# Editing a helical minibinder against the Vtc4 SPX domain

The target is the SPX domain of vacuolar transporter chaperone complex subunit 4 (Vtc4) from Saccharomyces cerevisiae.

Target sequence: MKFGEHLSKSLIRQYSYYYISYDDLKTELEDNLSKNNGQWTQELETDFLESLEIELDKVYTFCKVKHSEVFRRVKEVQEQVQHTVRLLDSNNPPTQLDFEILEEELSDIIADVHDLAKFSRLNYTGFQKIIKKHDKKTGFILKPVFQV

Starting binder, 75 residues: SLLEKIEKVLEEMEESSKEFLRRLEEAKELLRELGGISAEILIEIIDAIKKEIRDEIRRNKEFKELMKELFKERR

Predicted starting complex, target first:
Amino acid sequence: MKFGEHLSKSLIRQYSYYYISYDDLKTELEDNLSKNNGQWTQELETDFLESLEIELDKVYTFCKVKHSEVFRRVKEVQEQVQHTVRLLDSNNPPTQLDFEILEEELSDIIADVHDLAKFSRLNYTGFQKIIKKHDKKTGFILKPVFQV
Amino acid sequence: SLLEKIEKVLEEMEESSKEFLRRLEEAKELLRELGGISAEILIEIIDAIKKEIRDEIRRNKEFKELMKELFKERR
């Protein structure tokens, strides 16, 4: 199965716009090679690296936002656990409802952590695959670019 | 540079992830004071979250090294 097809079938729908645009990067490599008789130039390399930068920024900006959201919820749960433990000292022991609320929030957190981990794994594989394809397709052994 | 931006983001995420692990460990220690089956269930969920966070830290370090190689060796 081609990686682009695997990505499309495996992505988390809620995050779909933030995944690496693998097929777009692949098309950029293949079309520019074809238009230039299989010759990869420093100008084409610069253009490709700019496209790759846009994709990296998109993916990692989204990761940072989601990571911050999860961190806040972890902090809130930890504070709620502290409160629950302090009920022991107050002669008002924690109830089953107190534990059920904590369990629900922790279960929601792990679901989000699993989704973020899955998102990260697919995107890391995507970047590895496109970098490997670039190396293979371009054979990037160009003469050094000299400053004039 | 793009490499510097990515390194900064990954370092910030790593620092935040290590703080997650510390807060989760503190929560586990408090839940051990409560005891009982309900606390044990919560501890198991926390351990699963910690495992995923440790795996994230490892993957991010591997990716950072890949990006360093890409930008150092192939430009």
């Amino acid at each position: 199965m081609k990686f682009g097809e695997h990505l499309s079938k495996s992505l988390i729908r809620q995050y779909s716009y933030y995944y690496i645009s693998y097929d777009d990067l692949k098309t950029e490599l293949e079309d520019n090679l074809s238009k230039n008789n299989g010759q990869w130039t420093q100008e084409l390399e610069t253009d490709f690296l700019e496209s790759l930068e846009i994709e990296l920024d998109k993916v990692y900006t989204f990761c940072k936002v989601k990571h911050s959201e999860v961190f806040r919820r972890v902090k809130e749960v930890q504070e709620q656990v502290q409160h629950t433990v302090r009920l022991l000292d107050s002669n008002n022991p924690p109830t089953q409802l107190d534990f059920e609320i904590l369990e629900e929030e922790l279960s929601d957190i792990i679901a989000d952590v699993h989704d973020l981990a899955k998102f990260s794994r697919l995107n890391y594989t995507g970047f590895q695959k496109i970098i490997k394809k670039h190396d293979k397709k371009t054979g990037f052994i160009l003469k050094p670019v000299f400053q004039v | 540079s793009l490499l510097e931006k990515i390194e900064k983001v990954l370092e910030e995420m790593e620092e935040s992830s290590k703080e997650f692990l510390r807060r989760l460990e503190e929560a586990k220690e408090l839940l051990r004071e409560l005891g009982g089956i309900s606390a044990e269930i919560l501890i198991e969920i926390i351990d699963a979250i910690k495992k995923e966070i440790r795996d994230e830290i490892r993957r991010n370090k591997e990716f950072k090294e890949l990006m360093k190689e890409l930008f150092k060796e192939r430009r």

The site is a long helical surface. Binder helix 1 runs from target Glu53 past His67 and Phe71 to Leu88, and helix 2 returns along target Phe99, Leu106, Ile110 and Tyr124. Every structure and binding outcome here comes from computation rather than measurement.

Each candidate edits the working design, meaning the best binder so far.

## Arg23 to Lys

Binder Arg23 lies against target Lys75 and hydrogen-bonds to Gln78. With lysine, the binder probably ranks below the working design in predicted binding, so arginine stays. Lysine keeps both neighbours but loses the hydrogen bond, perhaps through its shorter reach.

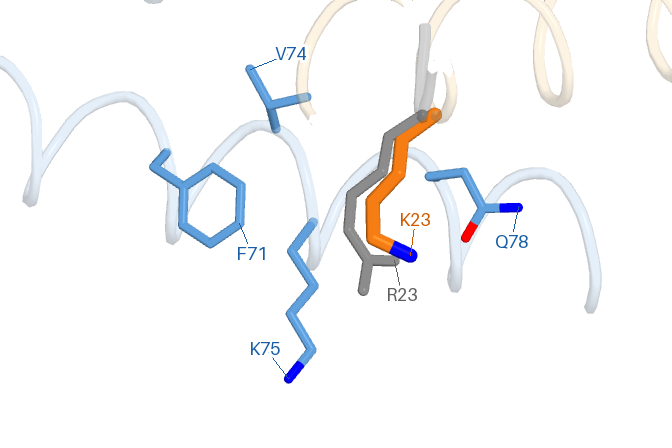
Arg23 to Lys, with the old side chain gray, the new one orange, and target residues including Lys75 and Gln78 blue. In every panel, a dashed line is a polar contact in that particular model; the text counts only contacts that most of the models share.

## Met13 to Tyr

Binder Met13 touches target Cys63 and His67. When tyrosine replaces it, predicted binding should persist about unchanged, and the edit is set aside. The ring touches only His67, so its bulk appears to add little.

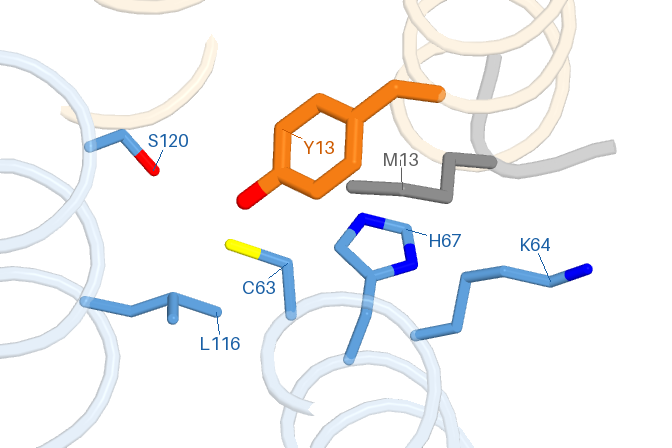
Met13 to Tyr, with target Cys63 and His67.

## Arg23 to Gln, Leu31 to Phe, Glu56 to Gln

Binder Arg23 meets target Lys75 and Gln78, Leu31 touches target Val81, and Glu56 hydrogen-bonds to target His67. Predicted binding after these edits is far weaker, and they are dropped. The binder cannot be placed reliably, so no contacts are available to explain the loss.

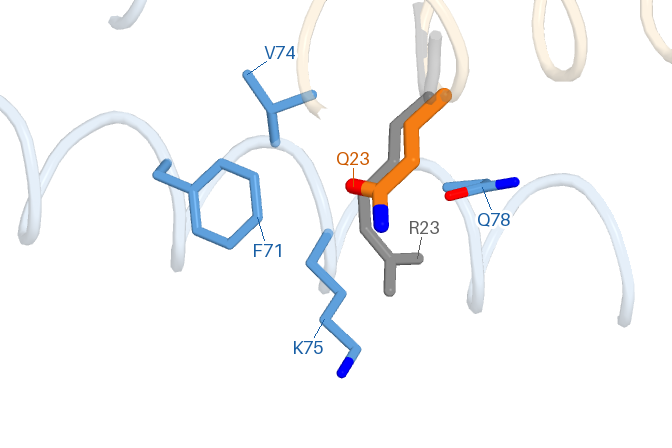
Arg23 to Gln, with target Lys75 and Gln78.

## Glu56 to Gln

Now binder Glu56, the partner of target His67, changes alone. Grafting glutamine onto the working design improves its predicted grip, and the edit is kept. Gln56 only grazes target Ala117 and Ser120, which does not explain the gain. The previous loss therefore probably involves binder position 23 or 31.

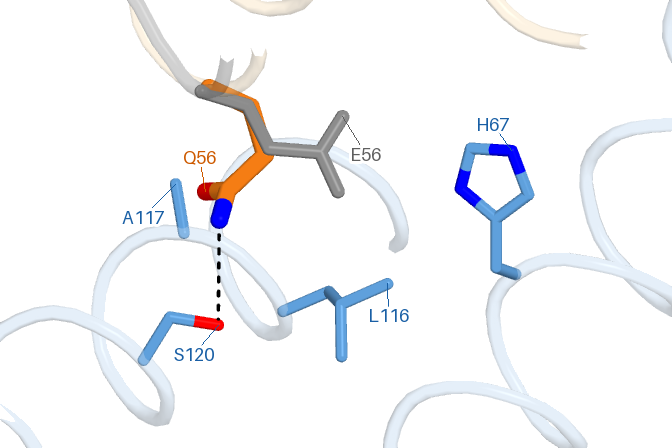
Glu56 to Gln, with target His67, Ala117 and Ser120.

## Leu2 to Arg, Met13 to Ser, Phe20 to Ala

In binder helix 1, Leu2 touches target Glu53 and Leu56, Met13 meets target Cys63 and His67, and Phe20 covers target His67, Val70 and Phe71. With these edits, the binder is predicted to rank above the working design, and all three carry forward.

Arg2 lies along target Glu53, Ile54 and Asp57, Ser13 makes only faint contact, and Ala20 touches target Phe71. Positive charge may suit that acidic patch, and smaller side chains may let the helix settle, but no edit can be credited alone.

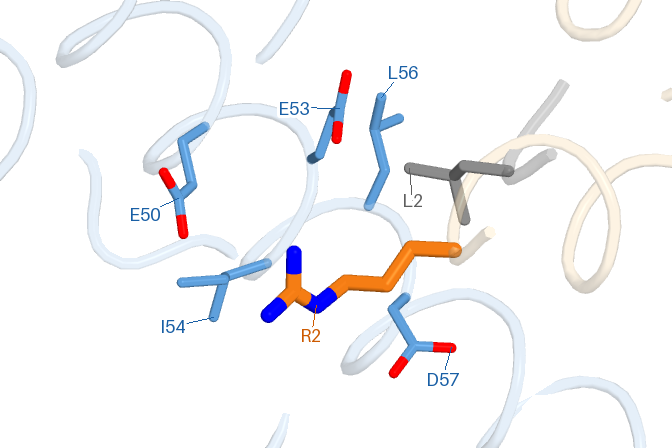
Leu2 to Arg, with target Glu50, Glu53 and Asp57.

## Ile45 to Lys

Binder Ile45 rests on target Leu106 and Ile110. When lysine is introduced, binding is expected to hold steady, so isoleucine stays. Lysine keeps both contacts, reaches target Glu103 and hydrogen-bonds to Ser107. Its hydrocarbon stem plausibly stands in for isoleucine.

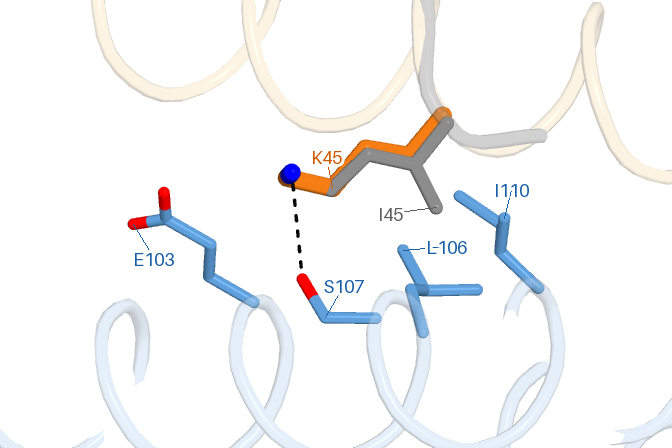
Ile45 to Lys, with target Glu103, Leu106, Ser107 and Ile110.

## Leu30 to Ala, Ala39 to Pro, Glu62 to Leu

Binder Leu30 covers target Val81, Gln82 and Val85, Ala39 has no steady partner, and Glu62 touches target Tyr124. Computed binding after these edits is far weaker, and none is kept. Ala30 and Leu62 only brush the old partners. Lost packing could matter, as could proline disturbing helix 2, since it cannot donate a backbone hydrogen bond.

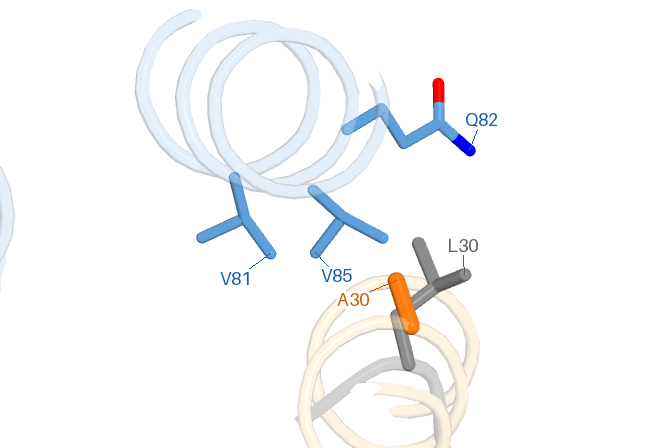
Leu30 to Ala, with target Val81, Gln82 and Val85.

## Arg74 to Ala

Binder Arg74, near the chain's end, just reaches target Leu49. Substituting alanine leaves the modelled grip about unchanged, so arginine remains. Alanine also grazes Leu49, suggesting there is little contact here to lose.

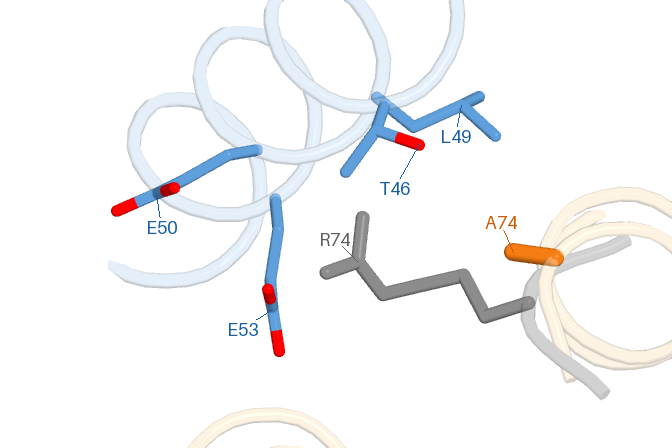
Arg74 to Ala, with target Leu49, Glu50 and Glu53.

## Leu10 to Ile

Binder Leu10 leans on target Tyr60. With isoleucine, the binder is predicted to rank alongside the working design, which stays. The Tyr60 contact becomes faint, so it may contribute little.

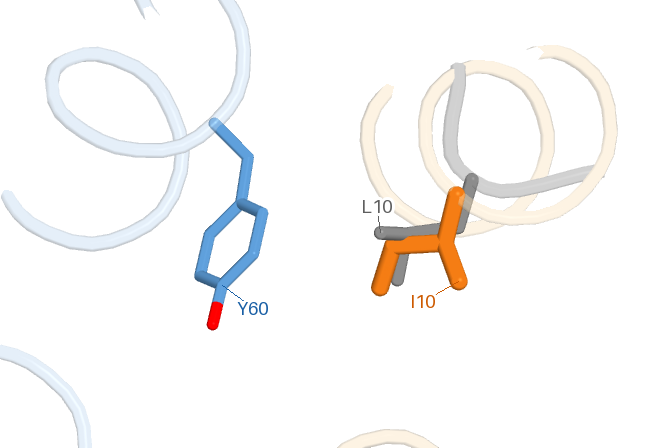
Leu10 to Ile, with target Tyr60.

## Ser38 to Pro, Glu62 to Leu, Glu73 to Ala

Binder Ser38 hydrogen-bonds to target Gln96 and touches Phe99. Binder Glu62 meets target Tyr124, and Glu73 grazes target Ile141. Grafting these edits onto the working design improves its predicted grip, and all are kept.

Pro38 retains target Phe99, Leu62 spans target Tyr124 and Val148, and Ala73 brushes target Leu49 and Leu142. Leucine may suit its nonpolar neighbours better than glutamate, and proline is generally tolerated at a helix's start, though the contributions cannot be separated.

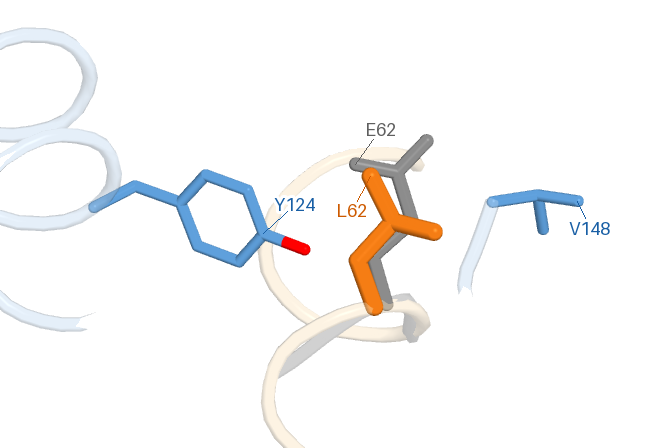
Glu62 to Leu, with target Tyr124 and Val148.

## Leu10 to Ile, revisited

Binder Leu10 now only skims target Tyr60. When isoleucine is applied here, predicted binding should stay level, and leucine is retained. Isoleucine skims the same ring, consistent with a peripheral position.

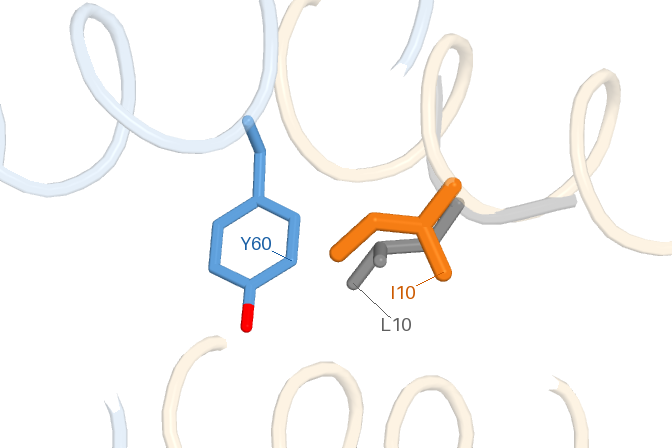
Leu10 to Ile, beside target Tyr60.

## Ser16 to Val, Pro38 to Val, Ile49 to Leu

Binder Ser16 touches target Phe71, Pro38 meets target Phe99, and Ile49 sits against target Ile109 and Ile110. Modelled binding after these edits is far weaker, and they are discarded. All three keep their partners, so the local contacts do not explain the drop. Elsewhere, binder Glu12 loses its salt bridge to target Lys64, possibly reflecting a shifted helix.

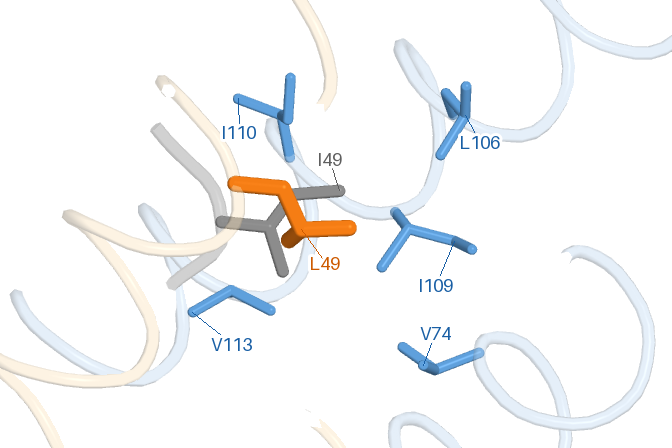
Ile49 to Leu, with target Ile109, Ile110 and Val113.

## Gln56 to Asn

Binder Gln56 now touches target His67 and hydrogen-bonds to Ser120. Shortening it to asparagine leaves the predicted grip much the same, so glutamine stays. Asparagine gives up His67 but keeps the hydrogen bond, which may suffice.

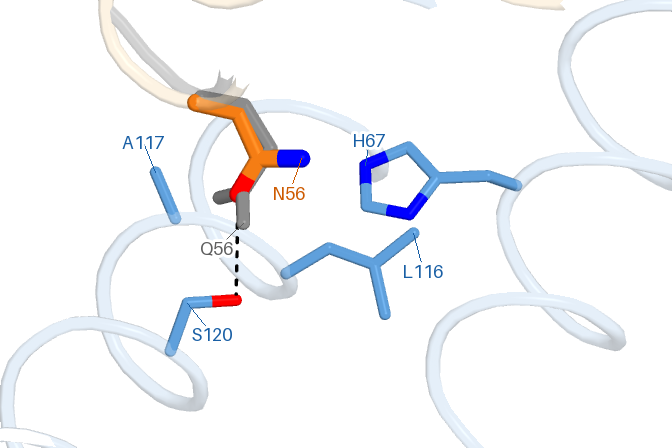
Gln56 to Asn, with target His67 and Ser120.

## Leu34 to Ala, Gln56 to Glu, Leu62 to Lys

Binder Leu34 contacts target Val85, Leu88 and Phe99, Gln56 meets target His67 and Ser120, and Leu62 spans target Tyr124 and Val148. With these edits, the binder is predicted to rank alongside the working design, and none is adopted.

Ala34 keeps only target Val85, Lys62 keeps only target Tyr124, and Glu56 keeps both partners. Glutamine's earlier advantage may depend on its surroundings, or these edits may offset one another.

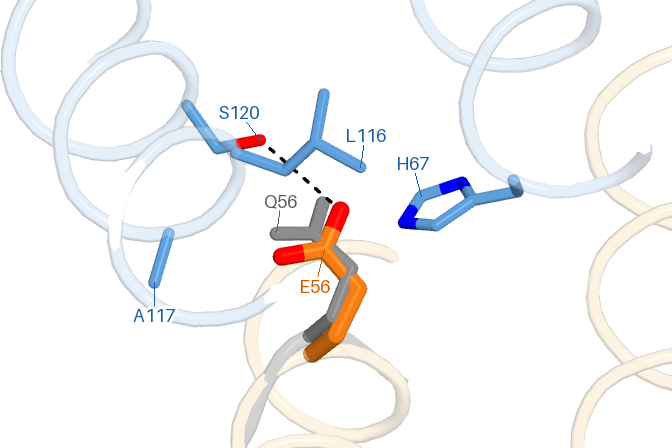
Gln56 to Glu, with target His67 and Ser120.

## Leu30 to Ala

Binder Leu30, over target Val81, Gln82 and Val85, now changes alone. When alanine is applied, binding is expected to persist about unchanged, and leucine stays. All three contacts fade, while binder Glu26 gains a possibly compensating hydrogen bond to target Gln78. Since Glu62 to Leu is also tolerated, Ala39 to Pro becomes the main suspect in that trio's earlier loss, although the working design has since changed.

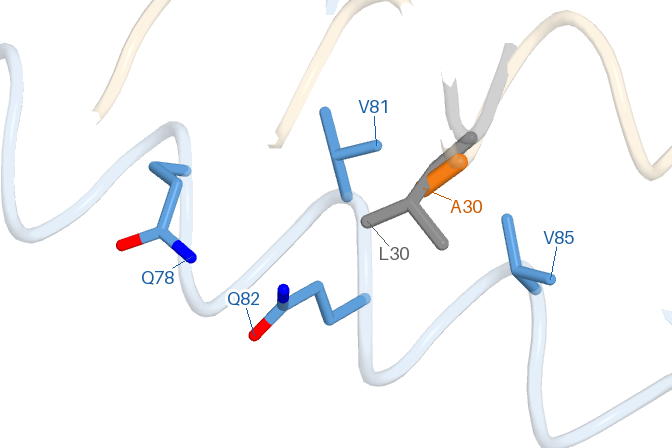
Leu30 to Ala, with target Gln78, Val81, Gln82 and Val85.

## Ile6 to Val, Leu42 to Lys, Phe63 to Leu

Binder Ile6 touches target Leu56 and Asp57, Leu42 nestles among target Leu102, Glu103 and Leu106, and Phe63 meets target Leu56 and Tyr60. Predicted binding after these edits is far weaker, and they are rejected. No dependable bound arrangement emerges. Placing a charge among leucines could be costly, as could shrinking two side chains around target Leu56.

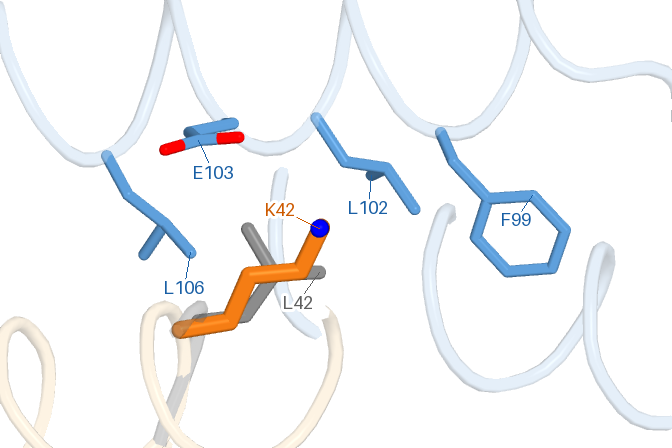
Leu42 to Lys, with target Leu102, Glu103 and Leu106.

## Leu34 to Ala, Asp55 to Glu, Arg59 to Trp

Binder Leu34 contacts target Val85, Leu88 and Phe99, while binder Asp55 has no steady partner. Binder Arg59 touches target Ala117 and Arg121 and hydrogen-bonds to Ser120. Grafting these edits onto the working design loosens its predicted grip, so they are left out.

Ala34 keeps only target Val85, Glu55 grazes target Ala117, and Trp59 lies against target Ser120, Arg121 and Tyr124 without the hydrogen bond. Ala34 is tolerated in another combination, which tentatively points to the other two edits.

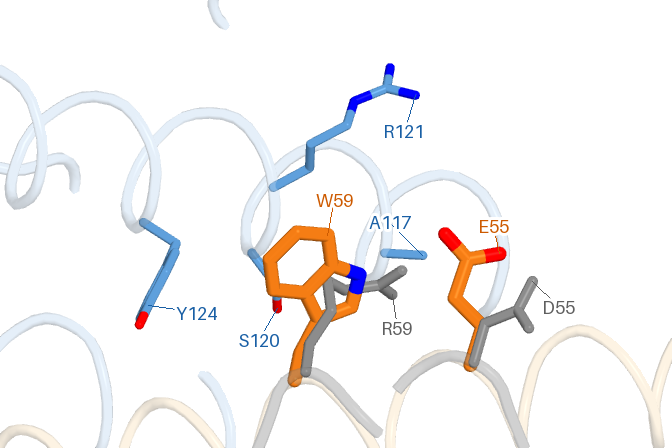
Arg59 to Trp and Asp55 to Glu, with target Ala117, Ser120, Arg121 and Tyr124.

## The resulting design

The best design carries Leu2 to Arg, Met13 to Ser, Phe20 to Ala, Ser38 to Pro, Glu56 to Gln, Glu62 to Leu and Glu73 to Ala. It is predicted to bind far better than the start, with a confidently modelled interface.

Final sequence: SRLEKIEKVLEESEESSKEALRRLEEAKELLRELGGIPAEILIEIIDAIKKEIRDQIRRNKLFKELMKELFKARR

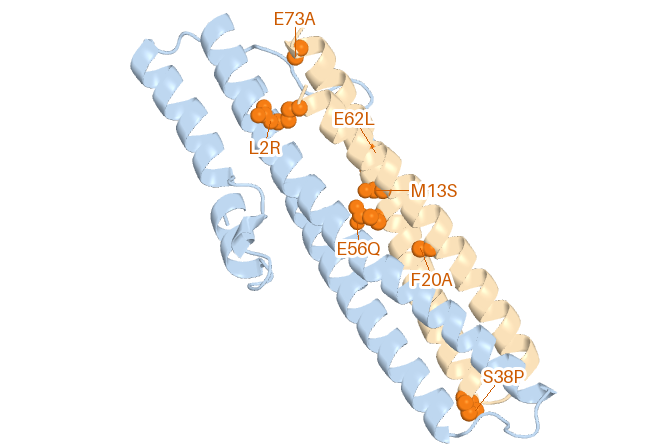
The final complex, with the target pale blue, the binder pale orange and the changed side chains as orange spheres.

## What this target wants

The predictions favor a long nonpolar face. Binder Leu42, Ile45, Ile46 and Ile49 cover the target helix from Leu102 to Ile110, while binder Ile6 and Phe63 meet target Leu56. As parts of combined edits, they also favor small residues at binder positions 13 and 20 near target Phe71, proline at 38, and leucine at 62 beside target Tyr124.

Around that face, the favored design has complementary polar groups. Binder Arg2, Lys5 and Arg74 face target Glu50, Glu53 and Asp57, and binder Glu12 pairs with target Lys64. Arginine is probably preferable to lysine at binder position 23, and an amide at 56 suits target Ser120, though glutamate is tolerated in one combination.

The single edits tried at binder positions 10, 13, 30, 45 and 74 change predicted binding little. The predictions caution against proline at 39, charge at 42 alongside smaller residues at 6 and 63, and Gln23 with Phe31. They also disfavor Val16 with Val38 and Leu49, and Trp59 with Glu55 and Ala34. Each warning comes from grouped binder edits, so the responsible residue remains uncertain.